Reshaping a nanobody against a CheY-like protein

The nanobody covered a largely hydrophobic helical surface, together with neighboring loops, on a CheY-like chemotaxis protein from Christiangramia. All structures and binding changes described here were computed, and none was checked by experiment.

Target sequence: MANPKFDRIFIIDDESIINSIQKLFIQEFFPENSLERYDDSSLALDKLTSLGDEVNEVLIFVDLNMPILSGQQLLDKLQESGIHYNVTVYVLTFSNDVEEVEKIRSHPYVRKVIRKPLTKDKLAELDITNS

Starting nanobody: QVQLVESGGGLVQPGGSLRLSCVDSRSILSSFFNNWYRQAPGKERELVAALVWDGISLYADSVKGRFTISRDNAKNTVYLQMRDLKPEDTAVYYCNLMDPDTFLRLPWGQGTQVTVSS

The predicted pose of the binder on its target:
Amino acid sequence: MANPKFDRIFIIDDESIINSIQKLFIQEFFPENSLERYDDSSLALDKLTSLGDEVNEVLIFVDLNMPILSGQQLLDKLQESGIHYNVTVYVLTFSNDVEEVEKIRSHPYVRKVIRKPLTKDKLAELDITNS
Amino acid sequence: QVQLVESGGGLVQPGGSLRLSCVDSRSILSSFFNNWYRQAPGKERELVAALVWDGISLYADSVKGRFTISRDNAKNTVYLQMRDLKPEDTAVYYCNLMDPDTFLRLPWGQGTQVTVSS
């Protein structure tokens, strides 16, 4: 799981200082992958729905609260599109809204909801980085 | 007991410059991310600049291109050079250290007031 087993890795968040630090941490765990970052969730959705047949495994780190399409809306639309690949999603949030968090936690694509900040310790504990 | 002492604030006209200093009495700057935050009246404190790994500086969009963070290890000081100051930069500025492994921060100091006014 720590080795690159993902064909594509997406990061969907704004470019805040904290999110930029988190991206640096993710890159350390996936040094062989290019991290594809989107700060426009509708553009991210367009890209995710257009991936070619050679793509089999996709990893997504996505903020729950975004303008245009929320993390919830993005994942719902992605599921409706009928993607051909396997997707593993980690949702990042500062939210204290229990109802909002529990809704996204129940989404079929979501592996785990992680309280921001995404530290190196939290990354090291993920299934995809232990093996 | 760690103490961070901010200084260099003041009253400046729009378009002016100031350099803020943050002195760390325990000489631990190189072990931590060195951050500058600001807090305007009635607003939440926001992170505006960070010096992470050697040679990597990160900035909030609102100050990018105008502010520069740097460190002098010999003087145990981190600086925030602010240029082309605007009224919206008016705030109390705080420095802090952030643990790169846990993101935990030290208690806040007193800060230094920056006022940009005609």

Residues are numbered sequentially along each chain, not by an antibody scheme. The target presented I17, I18, S20, I21, L24 and F25 on the helical surface, with P117 and T119 in a nearby loop. Each mutant was made from, and compared with, the best design so far, called the template.

1. The first mutant changed S to G at position 57 in CDR2 and D to N at position 101 in CDR3. S57 had no lasting target contact, while D101 grazed the target's T119, K120 and D121. The pair was predicted to be harmless but no help, and was not kept. Contacts at both positions stayed the same, suggesting that neither replacement mattered much. A new salt bridge from binder K64 to target E15 brought no evident net gain.

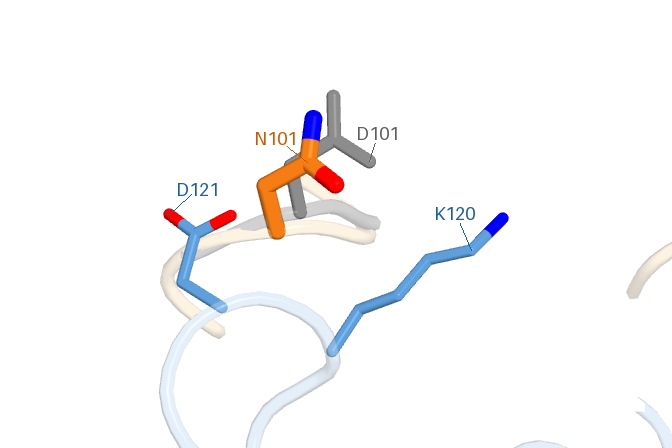
D to N at position 101 beside target K120 and D121, with the old side chain gray, the new one orange and target residues blue. Throughout, dashed lines are the polar contacts of just the one model drawn; the text goes by what most predictions agree on, which may be fewer bonds.

2. Three CDR3 replacements came together: D to N at position 101, F to L at position 103 and R to P at position 105. F103 lay against target I18, I21, F25, P117 and T119, D101 skimmed the rim, and R105 had no steady partner. This mutant was predicted to bind better and became the template. L103 retained I21, F25 and P117, N101 brushed T119 and K120, and P105 stayed out of the interface. Leucine may have fitted more comfortably between helix and loop, or proline may have steadied CDR3, but their effects were not separated.

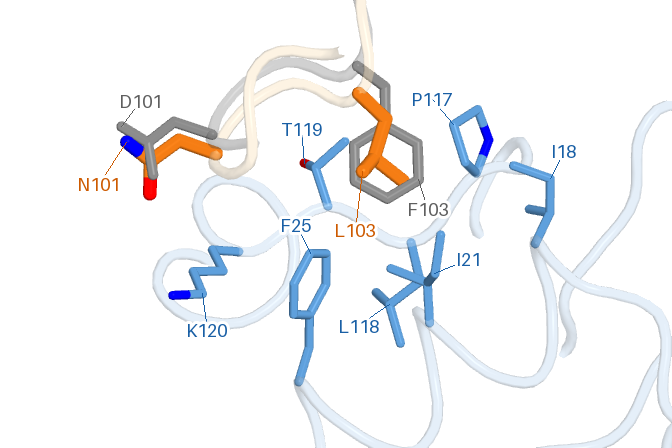
F to L at position 103 and D to N at position 101, with target I18, I21, F25 and P117 through K120.

3. Next, N went to G at position 101 and L back to F at position 103. N101 had lightly touched target T119 and K120, and L103 had rested on I21, F25 and P117. The modelled interaction got weaker, so the template stood. F103 regained I18 and T119, and G101 grazed T119, K120 and D121. More contact was evidently no guarantee of a better fit, although a loop loosened by glycine could also explain the loss.

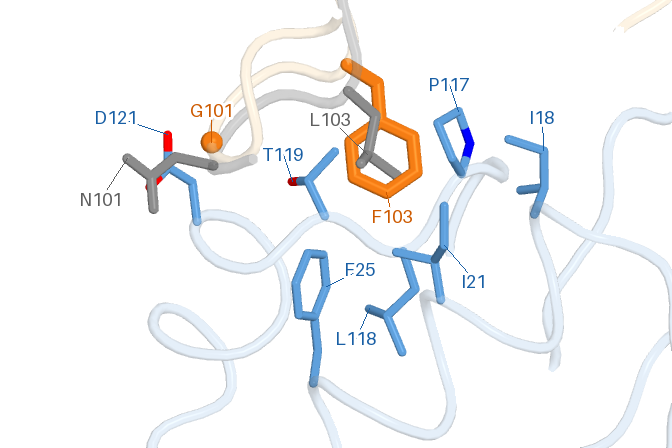
L to F at position 103 and N to G at position 101, with target I18, I21, F25, P117 through T119, and D121.

4. This mutant changed M to L at position 98 and P to M at position 100, both in CDR3. M98 sat against target I18, and P100 just reached F25. The calculation strongly disfavored the pair, which was dropped. No reliable binding arrangement emerged. Branched leucine may have fitted poorly, or the loop may have needed proline's rigidity.

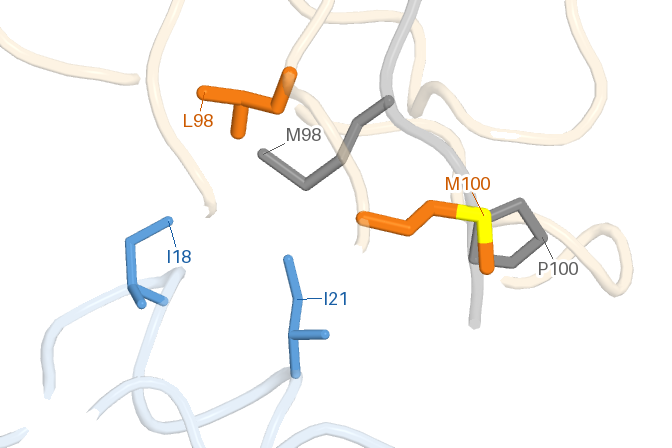
M to L at position 98 and P to M at position 100, with target I18 and I21.

5. F to V at position 33 in CDR1 accompanied L to V at position 58 in CDR2. F33 covered target I21 and F25, while L58 met I17, S20 and I21. These replacements were predicted to diminish binding greatly and were discarded. The nanobody could not be placed with confidence, perhaps because the shorter valines fell short of the helix.

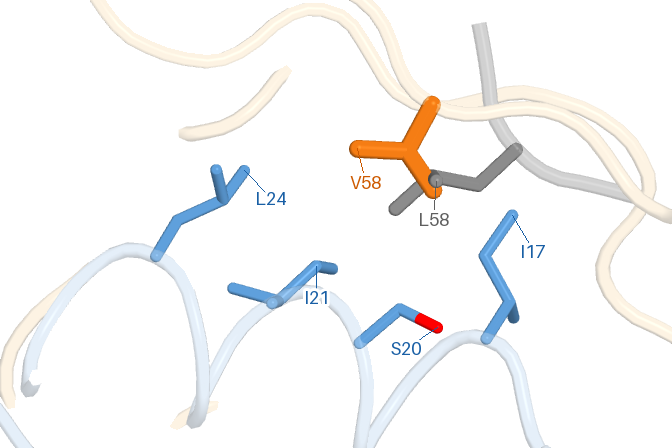
L to V at position 58, with target I17, S20, I21 and L24.

6. I to V at position 56 in CDR2 was paired with L to T at position 103. I56 grazed target L24, whereas L103 pressed against I21, F25 and P117. The mutant was predicted to bind far worse and was set aside. Its contacts were too uncertain to read, but small, polar threonine was plausibly a poor match for three nonpolar partners.

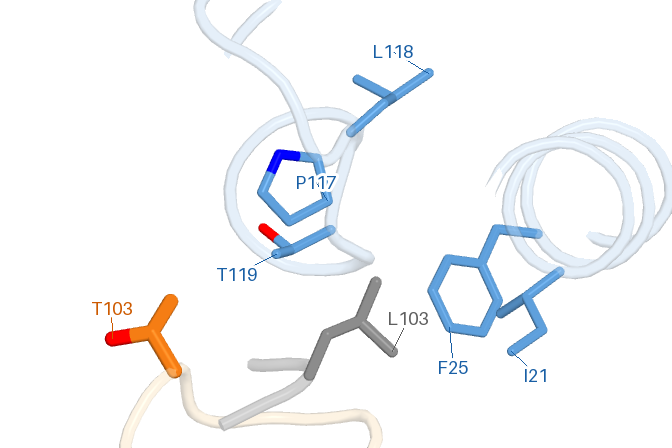
L to T at position 103, with target I21, F25 and P117 through T119.

7. A single replacement, Y to F at position 59, altered a CDR2 residue in light contact with target I17. Predicted binding was essentially unchanged, and the template kept its tyrosine. F59 brushed I17 just as lightly, suggesting that the hydroxyl contributed little.

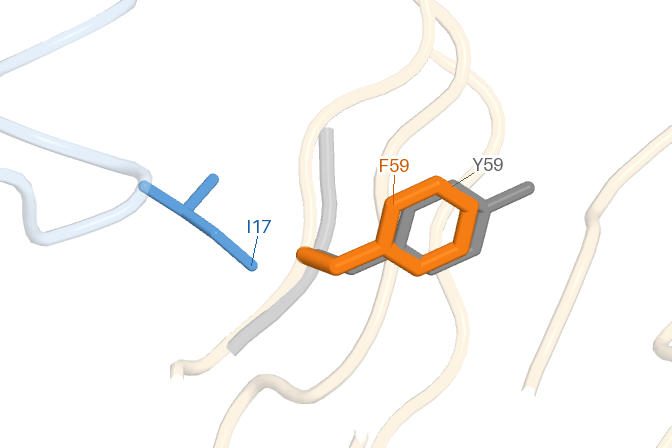
Y to F at position 59, with target I17.

8. Here F went to Y at position 33 and P to L at position 100. F33 had leaned on target I21 and F25, and P100 had skimmed F25. The combination was predicted to be very harmful and was not retained. No dependable complex was found. Burying a hydroxyl against hydrophobic residues may have been costly, as may losing the proline, which mutant 4 also lacked.

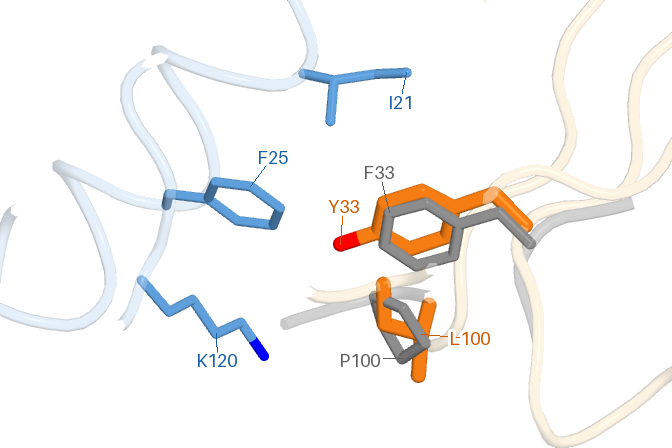
F to Y at position 33 and P to L at position 100, with target I21, F25 and K120.

9. Adjacent CDR3 residues changed, T to R at position 102 and L to T at position 103. T102 just reached target T119, while L103 lay on I21, F25 and P117. The modelled interaction became much weaker, leaving the template in place. The mutant had no well-defined position on the target. Threonine at 103, shared with mutant 6, was the likelier cause, though it was never tested alone.

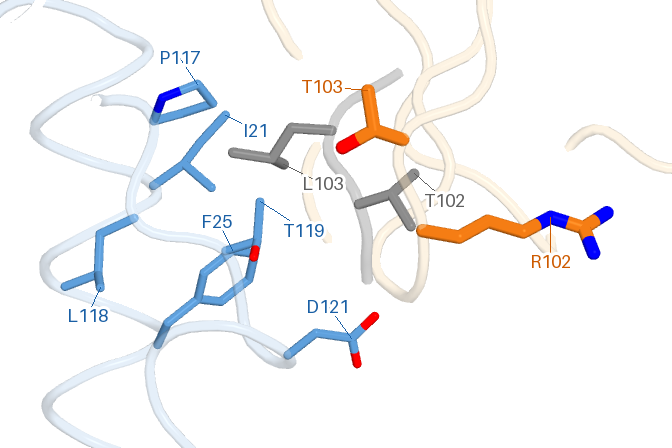
L to T at position 103 and T to R at position 102, with target I21, F25, P117 through T119, and D121.

10. F to Y at position 33 was combined with L to A at position 58. Both old residues touched target I21, with F33 also on F25 and L58 on I17 and S20. This mutant was heavily disfavored by the calculation and abandoned. Its placement was unresolved. Alanine probably left part of the helix uncovered, while tyrosine added polarity to an oily contact.

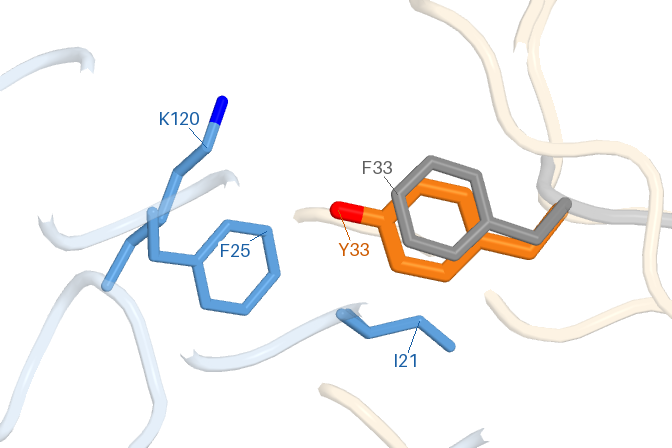
F to Y at position 33, with target I21, F25 and K120.

11. In CDR2, W went to M at position 53. W53 had originally rested on target L24, F25 and K120, but in the template it only grazed E28 and K120. The replacement was predicted to boost binding and was carried forward. M53 settled against L24, suggesting that a slim, flexible hydrophobic chain could reach a surface that the bulky ring no longer fitted.

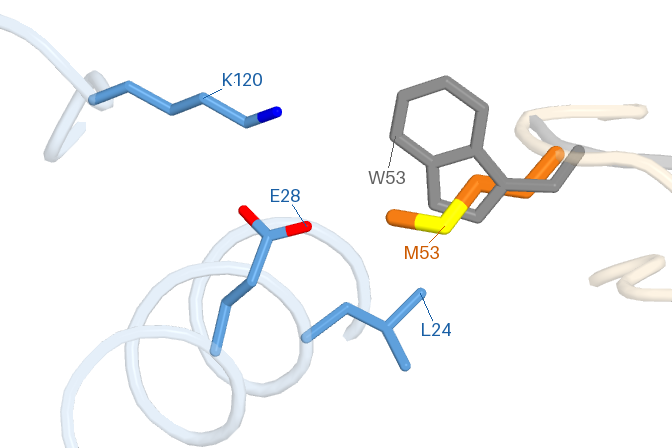
W to M at position 53, with target L24, E28 and K120.

12. F to K at position 33 replaced the ring lying on target I21 and F25. Predicted binding fell sharply, and phenylalanine stayed. No trustworthy arrangement remained. This lone replacement tied the loss to position 33, probably because it put a charge where the target offered only nonpolar partners.

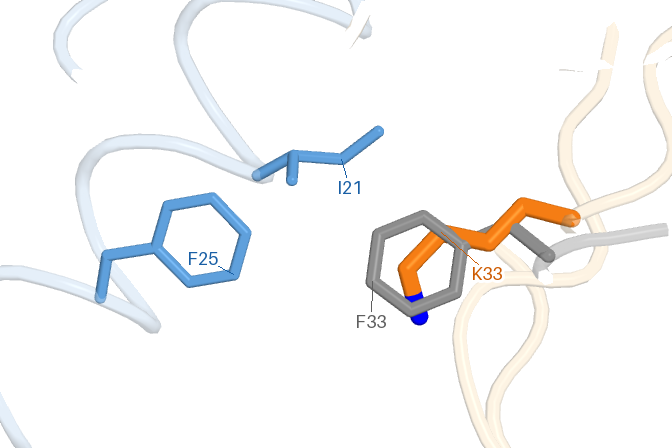
F to K at position 33, with target I21 and F25.

13. F to N at position 33 came with L to F at position 58. In this template, F33 contacted target I21 and F25, and L58 contacted I17 and S20. The mutant was predicted to bind much worse and was rejected. F58 spread across I17, S20, I21 and L24, but N33 kept only a faint touch on I21. Broader contact at 58 apparently could not make up for the missing ring at 33.

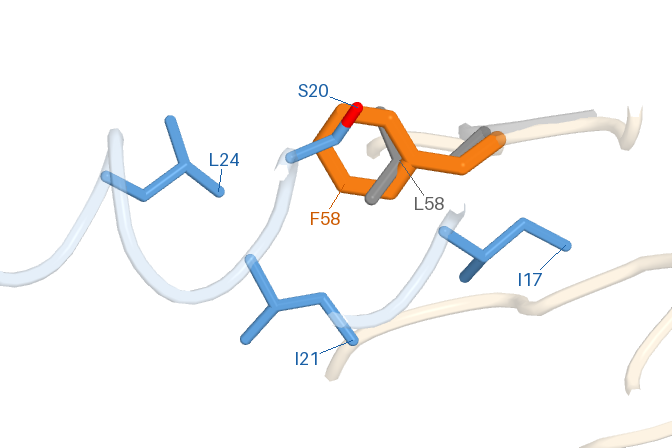
L to F at position 58, with target I17, S20, I21 and L24.

14. G to D at position 55 in CDR2 was joined by L to G at position 106 in CDR3. Neither old residue touched the target consistently. The pair was predicted to be helpful and gave the new template. Neither new residue made steady contact either, so the contacts did not explain the gain.

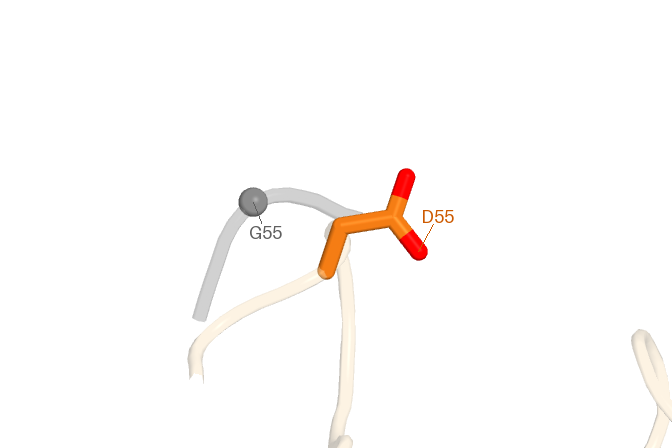
G to D at position 55, with no target residue near enough to draw.

15. This mutant combined F to N at position 33, Y to W at position 59 and P to Y at position 100. F33 sat on target I21 and F25, Y59 brushed I17, and P100 brushed F25. The calculation strongly disfavored the set, and it was not adopted. No convincing complex formed. Losing F33 or P100 may have been responsible, though the bulk of W59 could not be excluded.

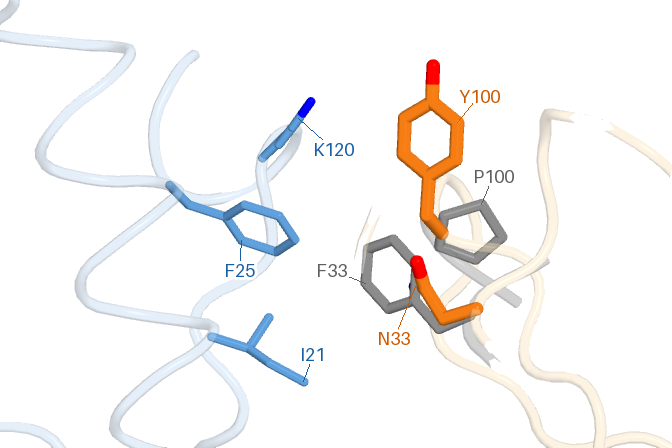
P to Y at position 100 and F to N at position 33, with target I21, F25 and K120.

The best design overall was mutant 14, which carried M53, D55, N101, L103, P105 and G106. It was predicted to bind far better than the starting nanobody, with moderate confidence in the modelled interface.

Final nanobody: QVQLVESGGGLVQPGGSLRLSCVDSRSILSSFFNNWYRQAPGKERELVAALVMDDISLYADSVKGRFTISRDNAKNTVYLQMRDLKPEDTAVYYCNLMDPNTLLPGPWGQGTQVTVSS

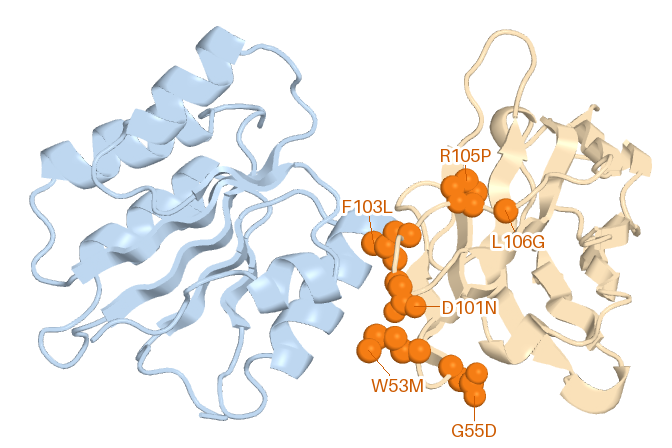
The final complex, with the target pale blue, the binder pale orange and side chains that differ from the start as orange spheres.

The predictions favored a binder that covered the target's I21 and F25 with well-fitted hydrophobic side chains: phenylalanine at position 33 and leucine at 103, which also reached target P117. Flexible methionine was preferred over tryptophan at 53, against target L24 and F25. Binder L47, V52, I56 and L58 completed the nonpolar cover from target I17 to L24. At the edge, target E15 formed a salt bridge with binder K64 but also lay near the like-charged D61.

The calculations disfavored lysine at 33, along with every combination that put a smaller or more polar residue there. Mutants that shortened L58, placed threonine at 103 or removed P100 also fared badly, although those replacements always came with others. Side chains that merely touched more of the target did not ensure better predicted binding.